A minibinder against the ATP-binding protein TcyC

The binder covers a surface of helices, strands and loops where nonpolar side chains lie among arginines and exposed backbone groups. That surface belongs to TcyC, an L-cystine import ATP-binding protein from Actinomycetota. All structures and binding outcomes here come from computation, with nothing measured in the laboratory.

The target sequence is: MTAITTTAATTTSLKDAPFTLTATGLTKTFGNRTLWDGFSFTAESGTMTAITGPSGAGKTTLLNCVGLLEGFDAGQIVYGPWSFTGGPRHHVGARERSCLREVLGFLFQNYGLVETWNVRRNLMVPLRNRRGLTSRARDSMIAQALERVGLPGTQTTMIYTLSGGEQQRVALARLILKNPSVVLADEPTSALDHANRDLVLGVLRQLADDGALVLIATHSDHVADRCTGQVGLSPADQERRHGAGQRPAATSPS

The 63-residue, three-helix binder starts as: MSEERALERFLQLVEYLYRIRGGEEGYERVIRRFFEIMGFSEDDPRLFRRFLEQFRRYLRRRR

Each step mutates the working design, the best binder so far, and is compared with it.

What does F40Y, in the loop after the binder's second helix, do? Predicted affinity is higher, and the mutation is kept. Tyrosine rests against target V125 and R128 just as phenylalanine did, while binder F35 gains contact with target W117. The added hydroxyl may suit a partly polar site, but it shows no hydrogen bond that would explain the gain.

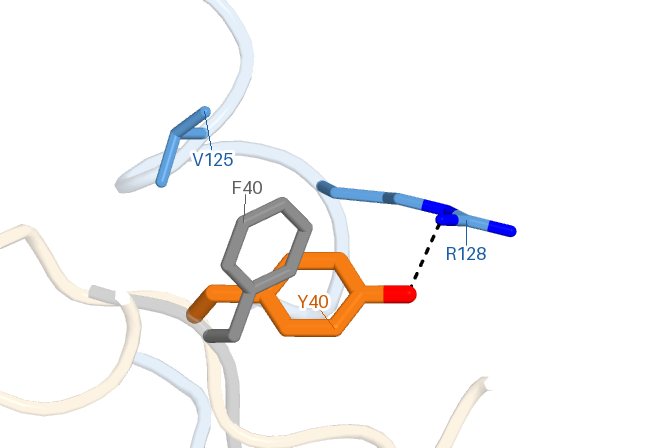
F40Y beside target V125 and R128, with the old side chain gray, the new one orange and target residues blue. These views use one predicted model apiece and draw its polar contacts as dashes; the text counts only contacts that most of the models share.

How does E36D in the second helix fare? It gives lower predicted affinity and is dropped. The shorter aspartate keeps glutamate's salt bridges to target R97 and R101 and also touches L100. Elsewhere, binder I20 loses contact with target N64, but the contacts offer no clear cause.

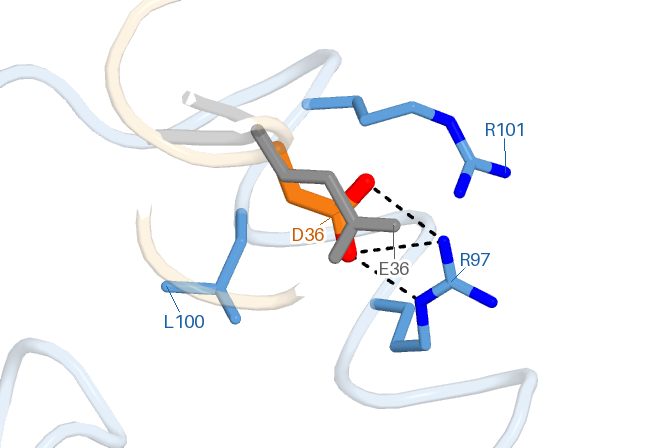
E36D with target R97, L100 and R101.

What happens with Y40H? Predicted affinity is much lower, so tyrosine stays. Histidine only grazes target V125 and R128, where tyrosine sat firmly, and binder E42 loses its salt bridge to R128. The smaller, more polar ring probably covers this patch poorly.

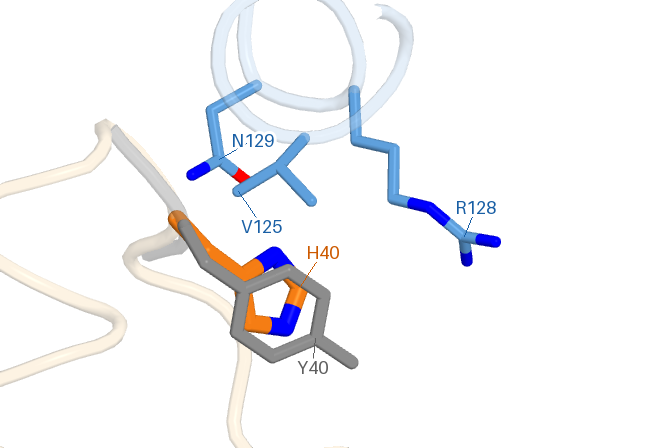
Y40H with target V125, R128 and N129.

What comes of pairing E4V and L7N in the first helix? The pair has much lower predicted affinity and is discarded. The binder shifts on the target. Position 4, previously without a steady contact, just brushes target V114 and T116. Position 7 trades leucine's packing against V114, E115 and T116 for a hydrogen bond to the backbone of target N110, and binder F10 leaves V114. The shift may be the cost, though neither mutation can be blamed alone.

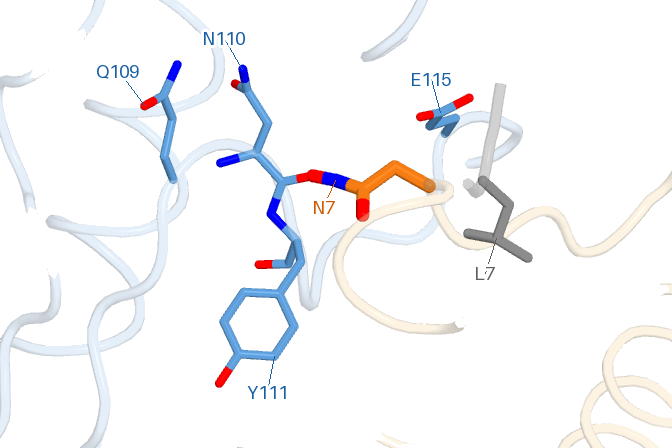
L7N with target Q109, N110, Y111 and E115, the old binder overlaid on the new pose.

How do I20R in the first helix and E36D in the second perform together? Predicted affinity falls far lower, and neither is kept. Isoleucine lay against target N64, L69 and E70. Arginine forms a salt bridge with E70, hydrogen bonds to T61 and touches F30, but leaves L69. Binder Y16 loses its hydrogen bond to N64, and D36 loses the salt bridge to R101. E36D alone cost less, which suggests that arginine's polar contacts are a poor exchange for isoleucine's packing.

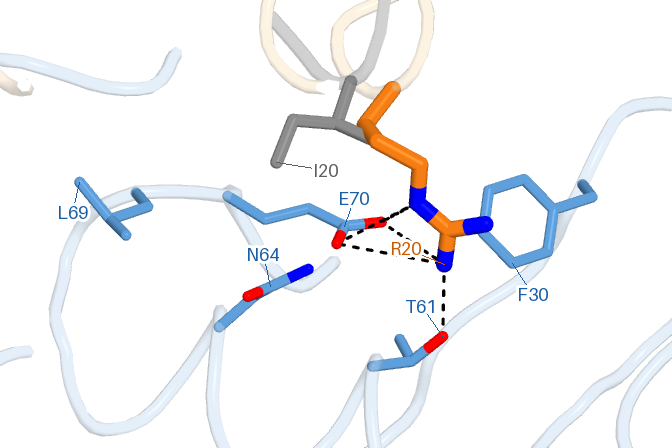
I20R with target F30, T61, N64, L69 and E70.

What about combining L7N with E36D? Predicted affinity is higher, and both join the working design. Where leucine only packed, N7 hydrogen bonds to the backbone of target E115 and T116 and to the T116 side chain. D36 retains the salt bridges to target R97 and R101. Since E36D alone lowered predicted affinity, L7N makes the difference in this background, probably because its amide matches the target loop's exposed polar groups. With E4V alongside, it adopted a different arrangement, so context matters.

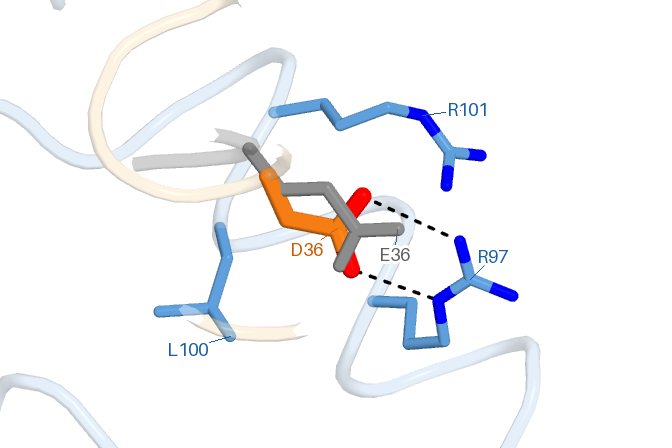
E36D with target R97, L100 and R101.

What follows from reversing a charge in the second helix with R33E? The result is lower predicted affinity, and arginine stays. Glutamate sits more closely against target V92 and L100 than arginine did, while binder I20 loses target L69. That lost nonpolar contact may matter, but the cause is uncertain.

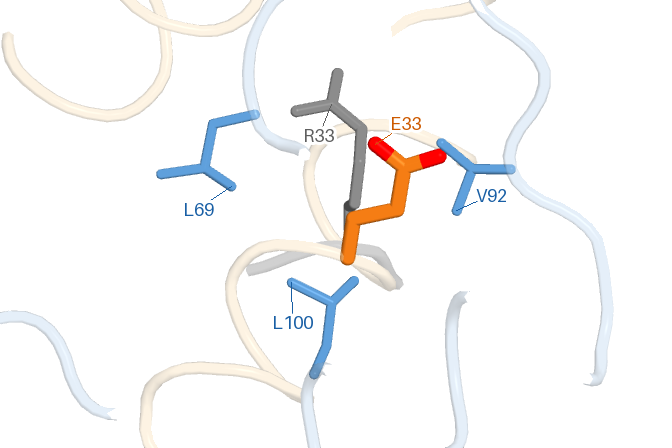
R33E with target L69, V92 and L100.

How does the binder respond to F10E in the first helix plus R29L in the second? Predicted affinity is essentially unchanged, and the pair is set aside. E10 still touches target V114 but gives up phenylalanine's contact with L113 and the backbone hydrogen bond to E115. Position 29 stays peripheral, near target V92. Binder N7 loses its hydrogen bonds, while binder R9 gains a salt bridge to E115 and a hydrogen bond to target Q167, so losses and gains may cancel.

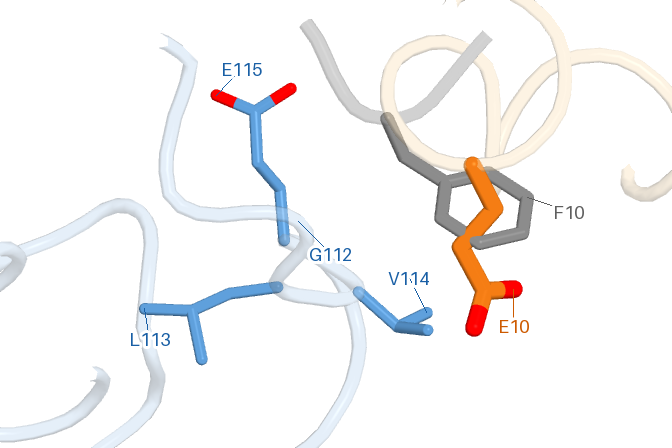
F10E with target G112, L113, V114 and E115.

Where do F10Q and the second-helix mutation I37T lead? They lead to much lower predicted affinity and are dropped. Q10 hydrogen bonds to the backbone of target G112 and L113, but binder N7 loses its hold on target T116. Threonine keeps isoleucine's contacts with target F106, F108 and K178 while losing L69 and L100. Underfilling that nonpolar patch is a plausible cause, especially as the preceding pair tolerated a polar residue at 10, but I37T is not tested alone.

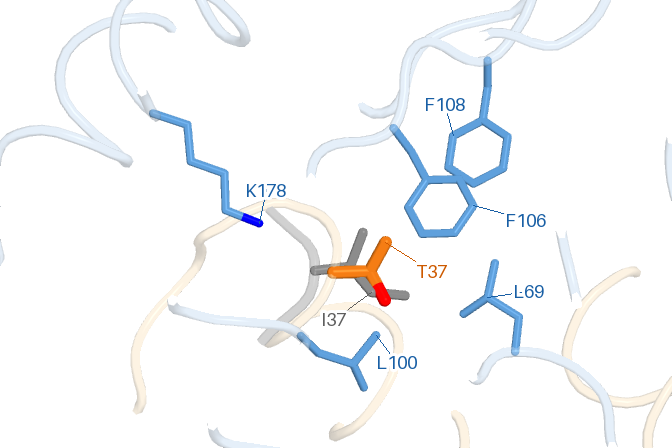
I37T with target L69, L100, F106, F108 and K178.

What is the effect of F51H in the third helix? Predicted affinity is much lower, so phenylalanine remains. Both rings touch target W117, and the contacts do not explain so large a drop. Histidine may be too polar a partner for tryptophan, or may support the binder's own core less well.

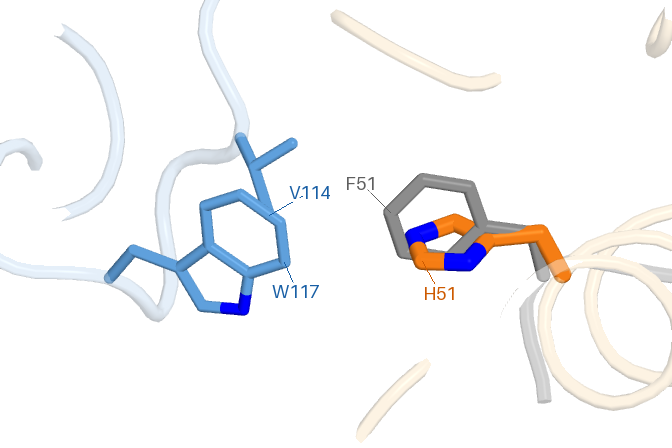
F51H with target V114 and W117.

How does E8R in the first helix turn out? Predicted affinity holds about level, and the mutation is not adopted. Glutamate made only glancing contact with target E115. Arginine brings a backbone hydrogen bond to it but no salt bridge, which suggests that side-chain charge matters little here.

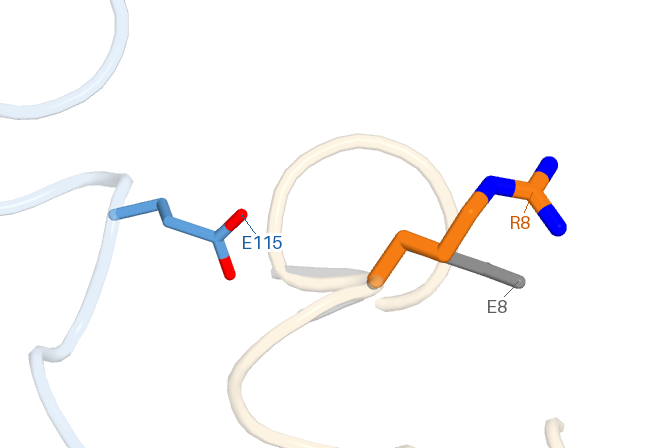
E8R with target E115.

What does F34Y in the second helix bring? It brings higher predicted affinity and enters the working design. Phenylalanine hardly reached target G112. Tyrosine lies against it and hydrogen bonds to its backbone and to target R174, which binder M38 now also touches. A hydroxyl can both donate and accept hydrogen bonds, and it probably links these polar groups while the ring stays nonpolar.

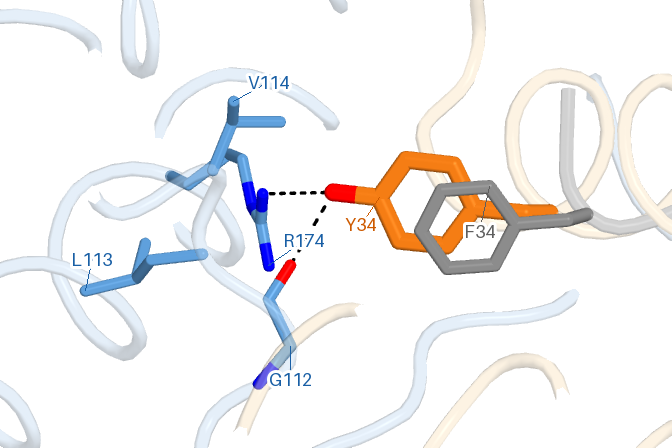
F34Y with target G112, L113, V114 and R174.

What if Y40F restores the starting residue? Predicted affinity is about the same, and tyrosine is retained. Phenylalanine keeps target V125 and exchanges R128 for W117. The hydroxyl appears dispensable in this background despite the earlier gain. Given the histidine result, a large, mostly nonpolar ring seems to be the steadier requirement.

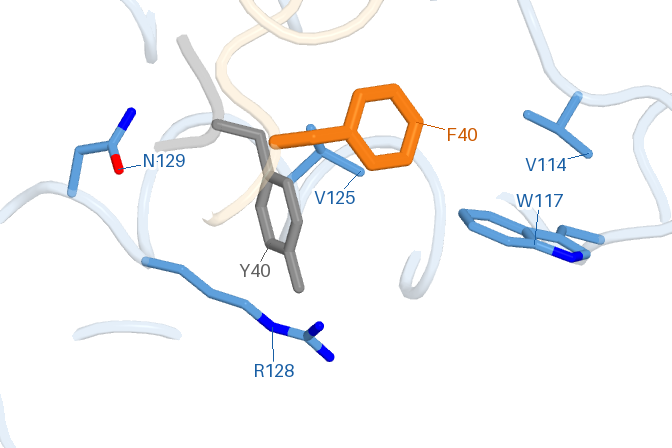
Y40F with target V114, W117, V125, R128 and N129.

How does R50W in the third helix compare? Its predicted affinity is lower, so it is left out. Tryptophan removes the like-charge approach of arginine to target R121 and reaches target V114. However, binder Y34 loses its hydrogen bond to target R174, and binder Y40 leaves target R128. These distant losses may outweigh the local relief.

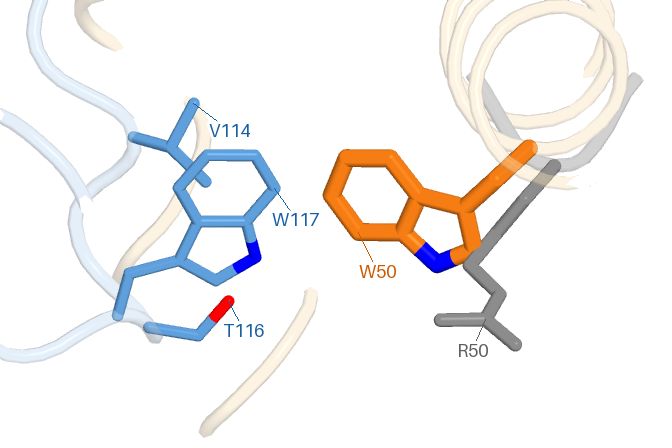
R50W with target V114, T116 and W117.

What does S41D do in the loop after the second helix? It leaves predicted affinity much as it was and is not kept. Serine hydrogen bonds to target N129, whereas aspartate merely touches it. Binder Q12 gains a hydrogen bond to target N110, so the lost bonding may be either minor or offset.

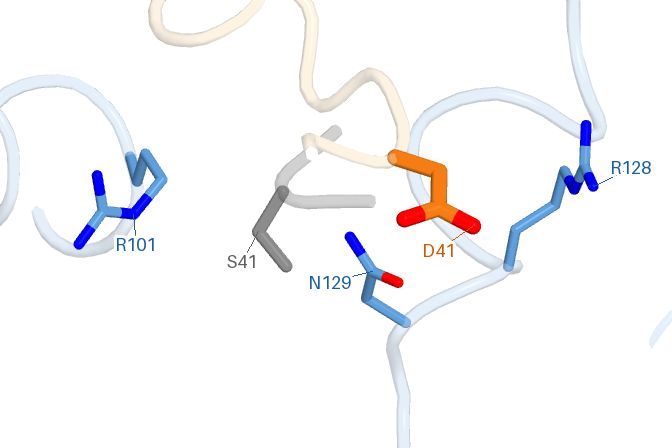
S41D with target R101, R128 and N129.

The best design overall carries L7N, F34Y, E36D and F40Y. Its predicted affinity is much higher than the start's, and its interface is modelled with confidence.

Its sequence is: MSEERANERFLQLVEYLYRIRGGEEGYERVIRRYFDIMGYSEDDPRLFRRFLEQFRRYLRRRR

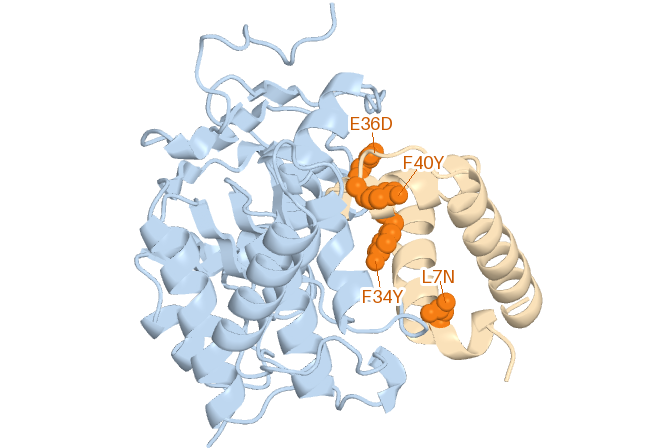
The final complex, with the target pale blue, the binder pale orange and side chains that differ from the start as orange spheres.

The predictions favor a binder that covers this target's nonpolar patches and hydrogen bonds to its exposed loop backbone. The clearest polar matches are tyrosine at binder position 34, linking target G112 and R174, and asparagine at 7, facing target E115 and T116, although the latter is favored only alongside D36. Phenylalanine suits position 51 against target W117, and tyrosine or phenylalanine suits 40 against target V125. Isoleucine appears preferable at 20 and 37, near target L69 and F108, though that evidence comes from paired mutations. Position 36 holds an acid facing target R97 and R101, with no sign that aspartate itself beats glutamate. Positions 8 and 41 tolerate the substitutions tried.

The predictions disfavor histidine at binder positions 40 and 51, glutamate at 33, tryptophan at 50, and the combinations containing E4V, I20R or I37T. They also caution against adding a salt bridge or removing a charge repulsion at the expense of packing and hydrogen bonds elsewhere in the interface.